Mutating an antibody Fv against a halobacterial DUF7344 protein

Target, a DUF7344 domain-containing protein from Halobacteria (possibly one domain of it): MTTETSNAESRTGTDSLPANTIFELLLDDQRRDALQYLSGKVGAVALEDLVAQVALRDGEASGTRVDAITAGFRHNHLPKLIDAAVVRYDTDAGTVERRPEAAALDPFLQLARRYEP

Starting Fv, heavy and light variable domains: VH: EVQLQESGPSLVKPSQTLSLTCSVTGDSVTRGYWSWIRKFPGNKLEYMGYILSSGNTFYHPSLKSRISITRDTSKNQYYLQLNSVTTEDTATYYCASSGGIVWGAGTTVTVSS VL: DIVLTQSPATLSVTPGDSVSLSCRASQSIQEYLHWYQQKSHESPRLLIKYATERVSGIPSRFSGSGSGTDFTLSINSVETEDFGMYFCQQQASTPYTFGGGTKLEIK

Predicted structure:
């Protein structure tokens, strides 16, 4: 009987994120777009660059719409992603970085892409 | 609906500064983000940079020492300034909204003595 | 910088033909590939964003496919209004870059 194996098991990928957390994070199109963008980055990106890409994917030419997307991201989406520990935000640098725990989302993001309009 | 129109000189001498204006109607330059893109002879396109609603800018690294993108909110315009031009800066210059969703008509600038 | 190589440089077709235009990236850009059309004396027009997403108002005969490094713009039953230049662009990594273009011309 050894207790050392229980510590190793807690570090495997089998207990990454709870399913309800995954589905809550992926419910919103803009959160999926942001997580997909970050999945291809090494290191941190400026928040304004991330939001610019989310806005471009939305496809609206209106600056009012772009600013609404930005505000929704700053006040709703970014806090949810931070709270789930899938991104970190550096307030001094103004940058967002994907955390290793977010890798659990990748299979679901790829599957969701097949059902995007 | 958003419309963009470039204006500025069609001829600039080498070593001078190229200054272009983009006039925006149907939206405010204080919102969204606004880009400059150029097309060289031979159909090569280059994304020069952009200005965000915050006033923060991104510039193509090869241009970073010479380029400036600014705006004037009272006139609803944003600007390109490119210092120390050479004949290799001869191109058609476009302004564009939201990274390329709506483009201006373009203005051709020739750099020649 | 990420290089986008478009082929062929020129494609000569008869209206009604179906065609495919290729764009190949020098490294993976995932889905962050956009397609533009530029007709003579006009500004570029965004056709397809994010490799596969047709922009509102673009005819359904235009479609995009691919991910990673190999991308295709397909035009099903070319119409006379489709002739002109087609450019791919990546926004996966700064500096954002364009391909060299494919000229679609009448045979």
């Amino acid at each position: 009987m050894t207790t050392e194996t229980s510590n190793a098991e807690s570090r495997t990928g089998t207990d990454s994120l709870p399913a309800n957390t995954i589905f809550e994070l992926l419910l919103d199109d803009q959160r999926r777009d942001a997580l997909q963008y970050l999945s291809g980055k090494v290191g941190a990106v400026a928040l304004e660059d991330l939001v610019a890409q989310v806005a471009l994917r939305d496809g609206e030419a209106s600056g009012t719409r772009v600013d609404a997307i930005t505000a929704g991201f700053r006040h709703n989406h970014l806090p949810k992603l931070i709270d789930a520990a899938v991104v970190r935000y550096d307030t001094d640098a103004g940058t967002v970085e994907r955390r290793p725990e977010a890798a659990a989302l990748d299979p679901f993001l790829q599957l969701a892409r097949r059902y995007e309009p | 609906e958003v419309q963009l129109q470039e204006s500025g000189p069609s001829l600039v001498k080498p070593s001078q500064t190229l200054s272009l204006t983009c006039s925006v109607t149907g939206d405010s330059v204080t919102r969204g983000y606004w880009s400059w893109i150029r097309k060289f002879p031979g159909n090569k396109l280059e994304y020069m940079g952009y200005i965000l609603s915050s006033g923060n800018t991104f510039y193509h690294p090869s241009l970073k020492s010479r380029i400036s993108i600014t705006r004037d909110t009272s006139k609803n315009q944003y600007y390109l300034q490119l210092n120390s031009v050479t004949t290799e800066d001869t191109a058609t210059y476009y302004c564009a909204s939201s990274g390329g969703i709506v483009w201006g008509a373009g203005t051709t600038v020739t750099v020649s003595s | 910088d990420i290089v986008l190589t478009q082929s062929p440089a020129t494609l000569s077709v008869t209206p009604g033909d179906s065609v495919s235009l290729s764009c190949r990236a020098s490294q993976s850009i995932q889905e962050y590939l956009h397609w533009y059309q530029q007709k003579s004396h006009e500004s570029p027009r965004l056709l397809i964003k994010y490799a596969t997403e047709r922009v509102s108002g673009i005819p359904s005969r235009f479609s995009g496919s691919g991910s990673g490094t190999d991308f295709t713009l397909s035009i099903n039953s070319v119409e006379t209004e489709d002739f002109g230049m087609y450019f791919c662009q990546q926004q996966a990594s700064t500096p954002y870059t364009f391909g060299g273009g494919t000229k679609l011309e009448i045979k």

The site was mostly helical, running from target Asp33 to Asp67, with loop residues at Lys41 and from Gly59 to Ser62. The heavy chain faced acidic Glu48 and Asp49 and the stretch from Ala61 to Asp67. The light chain faced the region from Gln36 to Lys41, along with Gln53 and Arg57, and both chains touched target Leu56.

Antibody residues are marked heavy or light and numbered sequentially along each chain; all other residues belong to the target. Every structure here was modelled, and each outcome reflects a computed assessment of the interface rather than a measured affinity. Each step mutated the baseline, the best design up to that point.

Step 1 changed heavy Asp27 to Trp and light Ala92 to Thr. Predicted binding was greatly reduced. In the baseline, heavy Asp27 lay against target Ser62 and hydrogen-bonded to the Gly63 backbone, while the light Ala92 backbone bonded to Lys41. The variant could not be placed reliably on the target, so neither its contacts nor the responsible mutation could be identified.

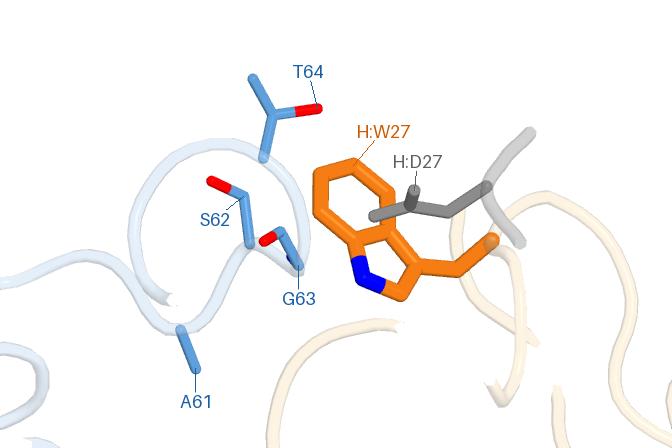
Heavy Asp27 to Trp beside target Ala61, Ser62, Gly63 and Thr64, with the old side chain gray, the new one orange and target residues blue. Here and below, any dashes link polar atoms that lie close in one sampled model; the text counts only contacts that most of the models share.

Step 2 changed heavy Arg31 to Ser and light Glu31 to Asp. Predicted binding improved, and the variant became the baseline. Heavy Arg31 had rested on target Gly63, Thr64 and Asp67, bonding to Thr64. The small serine stayed against Gly63 and hydrogen-bonded to Asp67. Light Asp31 kept the salt bridge to Arg57, gave up the one to Arg113, and turned a packing contact with Gln36 into a hydrogen bond. Either shorter side chain may have fitted its polar neighbours better.

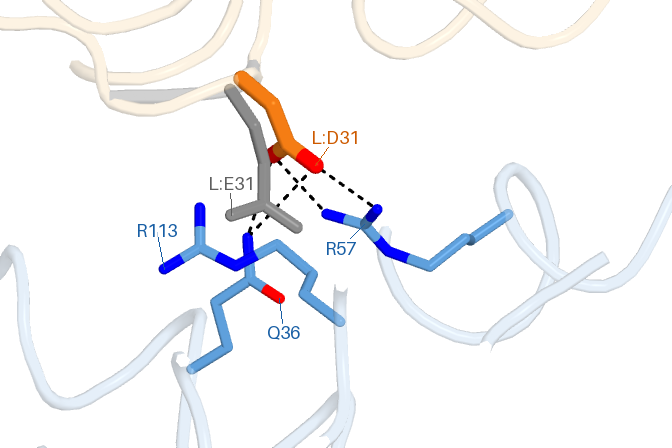
Light Glu31 to Asp with target Gln36, Arg57 and Arg113.

Step 3 changed heavy Ser54 to Tyr and light Gln30 to Ser. The pair was predicted to destabilize the complex severely. Heavy Ser54 had bonded to target Glu48 through both backbone and side chain, and light Gln30 had bonded to Ser39. No dependable model of the complex emerged. A bulky ring near Glu48 or a shortened reach toward Ser39 could have contributed.

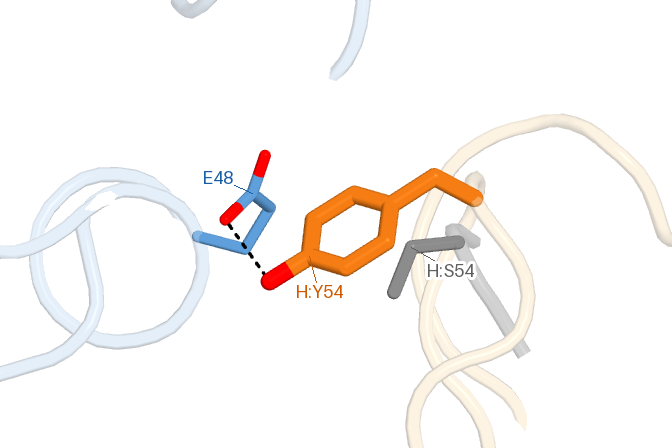
Heavy Ser54 to Tyr next to target Glu48.

Step 4 changed heavy Leu52 to Ile and light Tyr50 to Met, and predicted binding was reduced. Heavy Ile52 leaned on target Glu48 as leucine had. Light Met50 still covered Leu56 and Arg57 but, lacking a hydroxyl, lost the tyrosine's hydrogen bonds to the backbone and side chain of Gln53. Heavy Ser54 and light Gln30 also lost their bonds, and new ones to Gly63 and Asp67 apparently did not compensate.

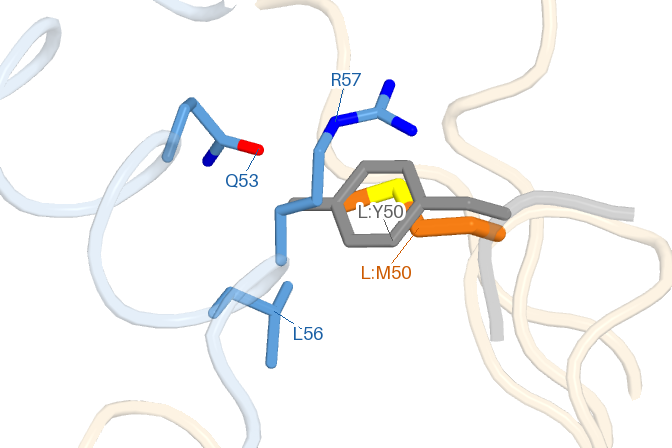
Light Tyr50 to Met among target Gln53, Leu56 and Arg57.

Step 5 changed light Gln91 to Asn and light Ala92 to Asp. Together they were predicted to stabilize the complex, and both were kept. Light Gln91 had hydrogen-bonded to target Gln53, and the asparagine did so through its backbone. Light Asp92 retained the backbone bond to Lys41 and added a salt bridge that alanine could not make. That charge pairing was a plausible source of the gain, although neither mutation was tested alone.

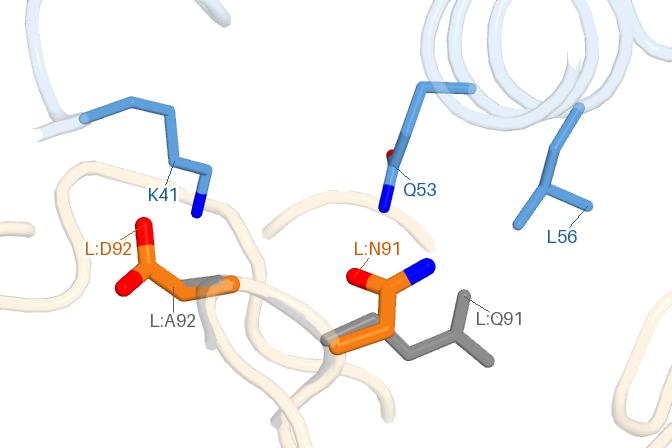
Light Gln91 to Asn and light Ala92 to Asp with target Lys41, Gln53 and Leu56.

Step 6 changed heavy Ile101 to Arg and light Asp31 to Val. Predicted binding fell sharply. Heavy Ile101 had made nonpolar contact with target Leu56 and Ala61. In this baseline, light Asp31 bonded to Gln36 and paired with both Arg57 and Arg113. The variant's position on the target was too uncertain to interpret. Placing a charge against a leucine and removing an acid from beside arginines could each have been costly.

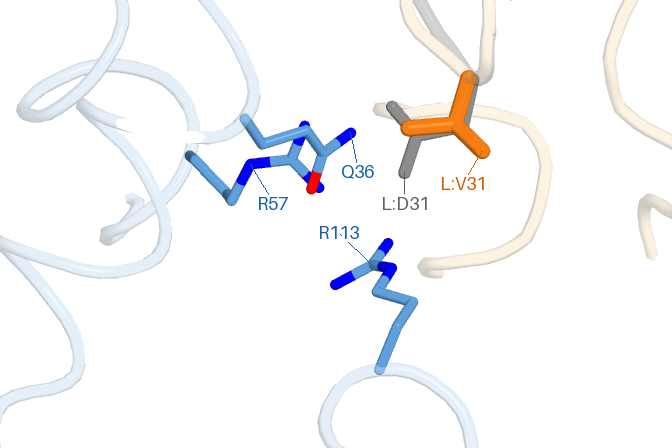
Light Asp31 to Val, laid onto the earlier design's pose, with target Gln36, Arg57 and Arg113.

Step 7 changed only heavy Phe58 to Lys. Predicted binding improved, and the lysine joined the baseline. The phenylalanine had no consistent contact with the target, whereas the long, positively charged lysine formed a salt bridge with Asp49. With no accompanying mutation, the gain belonged to this substitution and most likely came from complementing the acidic patch.

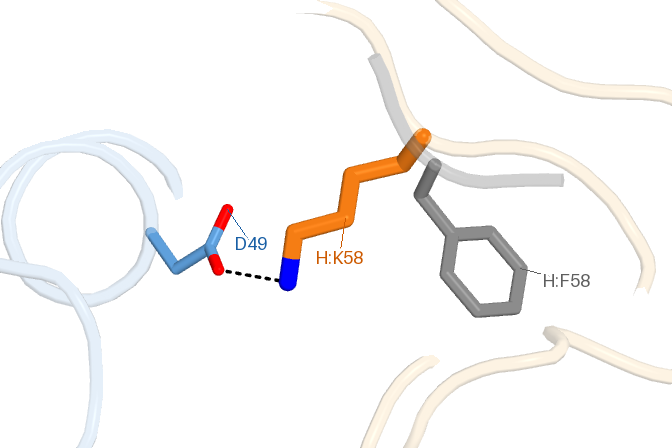
Heavy Phe58 to Lys near target Asp49.

Step 8 changed light Gln30 to Asn and light Tyr50 to Thr. The result was a large reduction in predicted binding. Light Gln30 had been bonding to the target Gln36 backbone, and light Tyr50 to Gln53 while lying over Leu56 and Arg57. The complex could not be modelled with confidence. Both replacements remained polar but were shorter, so they may have failed to reach those partners.

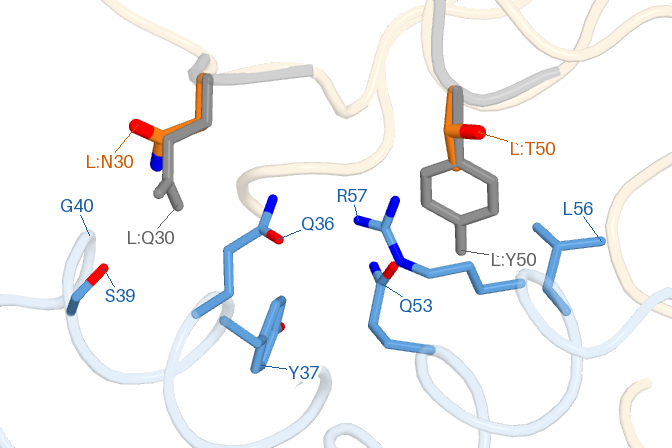
Light Tyr50 to Thr and light Gln30 to Asn, laid onto the earlier design's pose, with target Gln36, Tyr37, Ser39, Gly40, Gln53, Leu56 and Arg57.

Step 9 changed heavy Gly99 to Leu and light Val55 to Met. These were predicted to stabilize the complex and were carried forward. Their own contacts explained little: heavy Gly99 had grazed target Leu56, the leucine grazed Ala52, and neither residue at light 55 engaged the target steadily. Elsewhere, heavy Tyr33 gained a bond to the Glu48 backbone and contact with Val66, and light Lys49 bonded to the Arg57 backbone. The benefit may have been indirect, through a small adjustment of the fit.

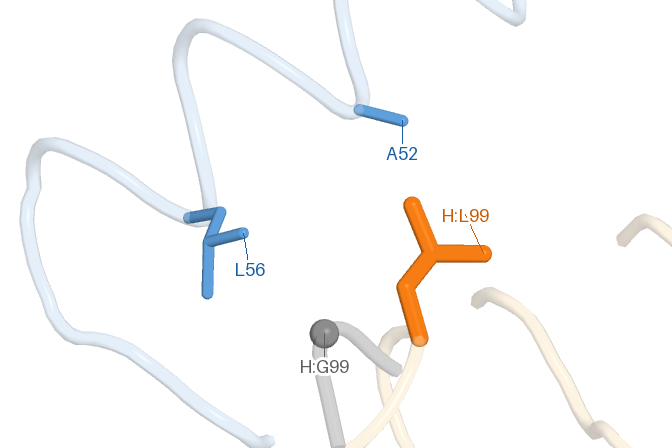
Heavy Gly99 to Leu with target Ala52 and Leu56.

Step 10 changed heavy Asp27 to Gly and heavy Gly32 to Asn. Predicted binding was reduced. Without a side chain, heavy 27 lost its contact with target Ser62 and its bond to the Gly63 backbone. Heavy Gly32 had brushed Gly63, Val66 and Asp67, whereas the asparagine brushed only Val66. The pair seemed to loosen the hold on this end of the site.

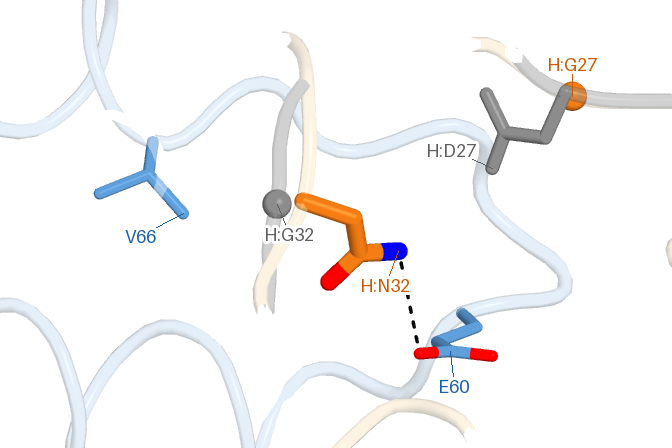
Heavy Gly32 to Asn and heavy Asp27 to Gly, with the old binder laid onto the new pose, near target Glu60 and Val66.

Step 11 changed heavy Asp27 to His and light Glu53 to Trp, a combination predicted to destabilize the complex. The histidine left target Ser62 but lay against Gly63 and bonded to the Gly63 and Thr64 backbones. Light Trp53 rested on Pro117, giving up the glutamate's salt bridge to Arg57. Heavy Leu99 gained contact with Leu56, while heavy Tyr33 lost Glu48 and Val66. The missing salt bridge was a reasonable suspect, but its effect was not isolated.

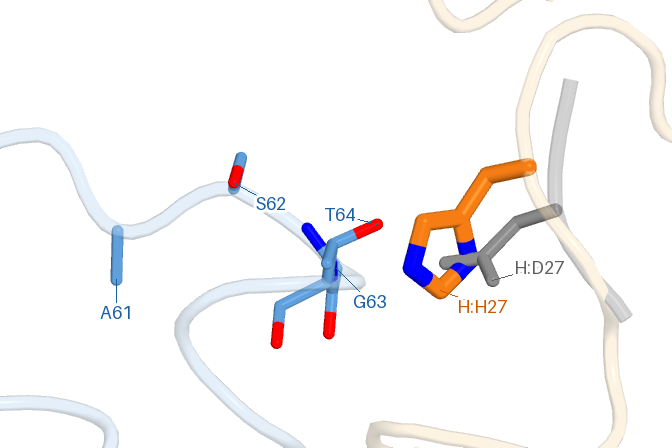
Heavy Asp27 to His beside target Ala61, Ser62, Gly63 and Thr64.

Step 12 changed light Tyr50 to Trp and light Asp92 to Glu. Predicted binding was much reduced. Light Glu92 preserved the backbone bond and salt bridge to target Lys41. The tryptophan still covered Leu56 and Arg57 but lost the bonds to Gln53. Light Tyr96 picked up a bond to Gln53, while light Gln30 and light Lys49 lost theirs to the target backbone. The larger ring may have displaced its neighbours, though the longer acid could also have contributed.

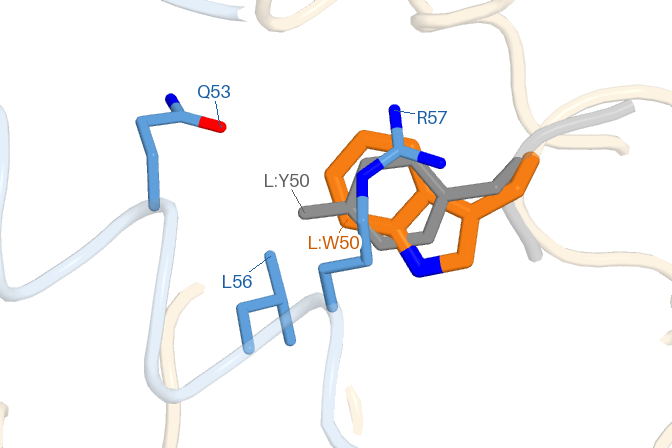
Light Tyr50 to Trp among target Gln53, Leu56 and Arg57.

Step 13 changed light Asp31 back to Glu. Predicted binding was essentially unchanged, and the baseline kept aspartate. The glutamate lost the bond to target Gln36 but lay along Arg57 and paired with both Arg57 and Arg113. Other contacts shifted too, with light Gln30 bonding to Gln36 and heavy Ser54 releasing Glu48. Either acid appeared to suit this position. That hinted that heavy Ser31 had supplied the gain in step 2, although the background had since changed.

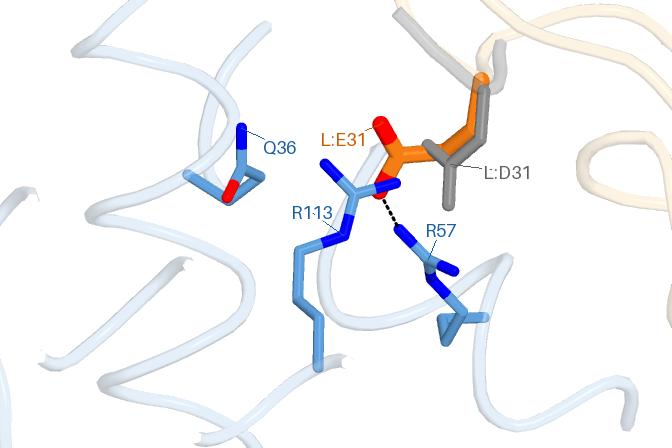
Light Asp31 to Glu with target Gln36, Arg57 and Arg113.

Step 14 changed heavy Ser54 to His and light His34 to Ile. Predicted binding declined. Heavy His54 lost the serine's hydrogen bond to target Glu48 and found no steady replacement. Light 34 only skimmed Leu56 before and after. New bonds elsewhere to Asp67, Gln53 and Tyr37 did not rescue the variant. A small hydroxyl may have suited Glu48 better than a ring, though the light mutation could have mattered too.

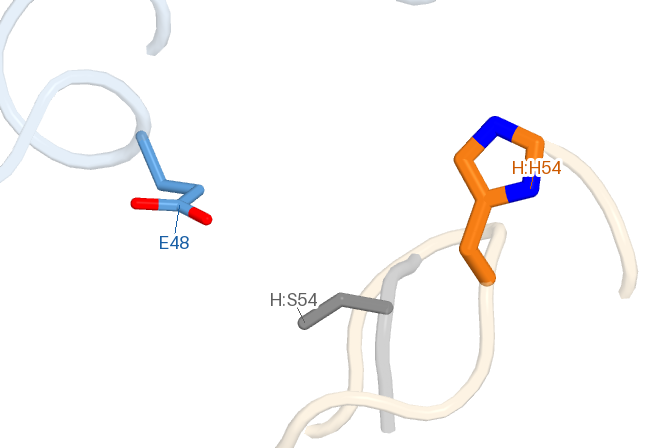
Heavy Ser54 to His next to target Glu48.

Step 15 changed heavy Ser54 to Asp and heavy Lys58 to Tyr. The two were predicted to destabilize the complex. The bond to target Glu48 and the salt bridge to Asp49 both disappeared, and neither new residue held a stable contact. Adding a negative charge and removing a positive one beside this acidic patch probably worked in the same direction.

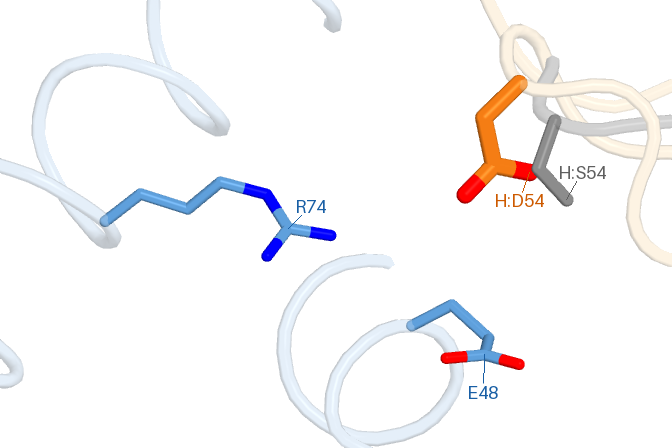
Heavy Ser54 to Asp with target Glu48 and Arg74.

Step 16 changed light Tyr50 to Ile by itself, and predicted binding was reduced. Isoleucine kept the contact with target Leu56 and Arg57 but could not hydrogen-bond to Gln53. Light Asp31, light Tyr32 and light Lys49 also lost bonds, despite some gains elsewhere. This isolated the value of the tyrosine. Alongside the Met, Thr and Trp variants, it suggested that the site favored a hydroxyl held at the reach of a tyrosine ring.

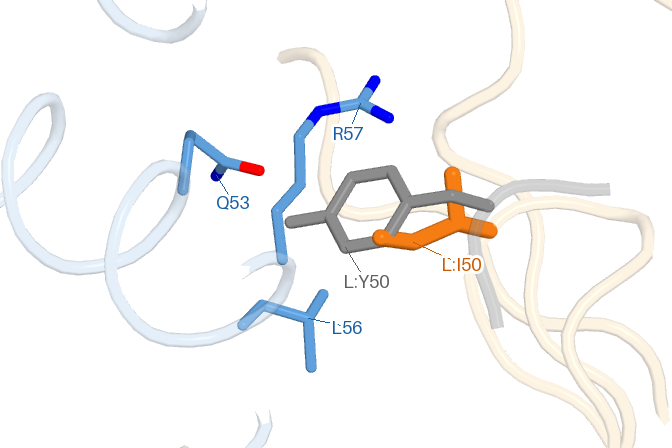
Light Tyr50 to Ile among target Gln53, Leu56 and Arg57.

Step 17 changed heavy Ser98 to Arg. Predicted binding stayed about level, so the serine remained. It had hydrogen-bonded to the target Ala61 backbone. The arginine instead lay along Glu60, Ala61 and Ser62 and formed a salt bridge with Glu60, while heavy Leu99 settled against Ala52 and Leu56. The added contacts brought no clear gain, perhaps because they were offset by the lost bond and the cost of ordering a flexible side chain.

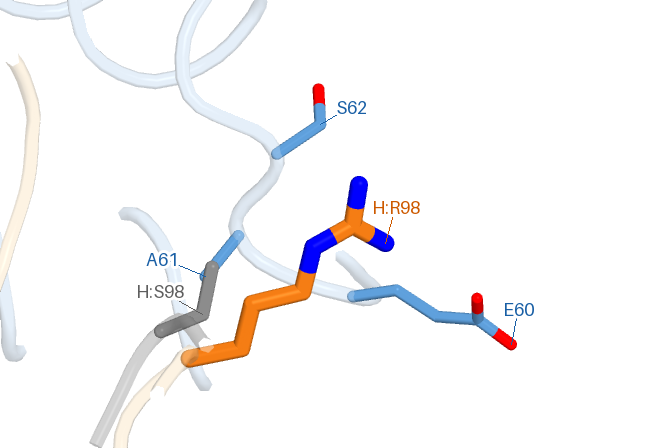
Heavy Ser98 to Arg beside target Glu60, Ala61 and Ser62.

The best design overall was the baseline set in step 9. It carried heavy Ser31, Lys58 and Leu99 with light Asp31, Met55, Asn91 and Asp92. Its predicted binding was greatly improved over the start, and its interface was modelled with confidence.

Final Fv: VH: EVQLQESGPSLVKPSQTLSLTCSVTGDSVTSGYWSWIRKFPGNKLEYMGYILSSGNTKYHPSLKSRISITRDTSKNQYYLQLNSVTTEDTATYYCASSLGIVWGAGTTVTVSS VL: DIVLTQSPATLSVTPGDSVSLSCRASQSIQDYLHWYQQKSHESPRLLIKYATERMSGIPSRFSGSGSGTDFTLSINSVETEDFGMYFCQQNDSTPYTFGGGTKLEIK

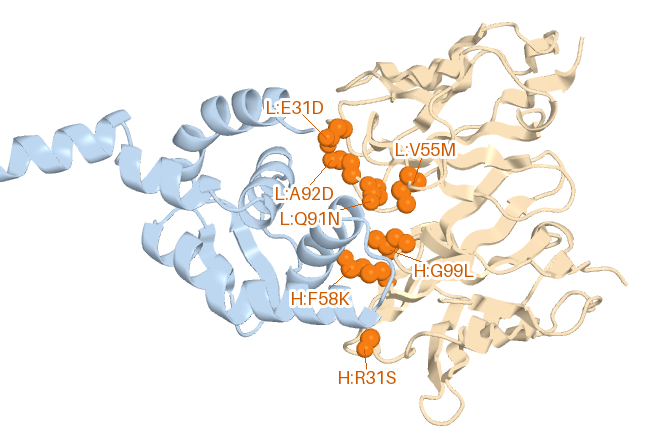
The whole final complex, with the target pale blue, the binder pale orange and side chains that differ from the start as orange spheres.

For this target, the predictions favored matching charge patch by patch. Target Glu48 and Asp49 were best met by lysine at heavy 58 and hydrogen-bond donors at heavy Ser54 and heavy Tyr50. Target Arg57 was served by light Glu53 and either acid at light 31, and target Lys41 by light Asp92. In the centre, the predictions favored light Tyr50, which bonded to Gln53 while covering Leu56 and Arg57, with nonpolar heavy Ile101 also against Leu56. Heavy Asp27 and heavy Ser31 supplied compact polar partners for target Gly63 and Asp67, while light Gln30 and light Tyr32 held the backbone at Gln36 and Tyr37.

The predictions argued against replacing light Tyr50, putting a ring or an acid at heavy 54, removing the acids facing Arg57, and charging heavy 101. They also disfavored the variants that replaced heavy Asp27 or shortened light Gln30. Of these cautions, only the one on light Tyr50 was supported by a single mutation; the others came from pairs and were less certain. An added salt bridge helped predicted binding at target Asp49 but made no clear difference at Glu60, so extra contacts alone were no guarantee of a better design.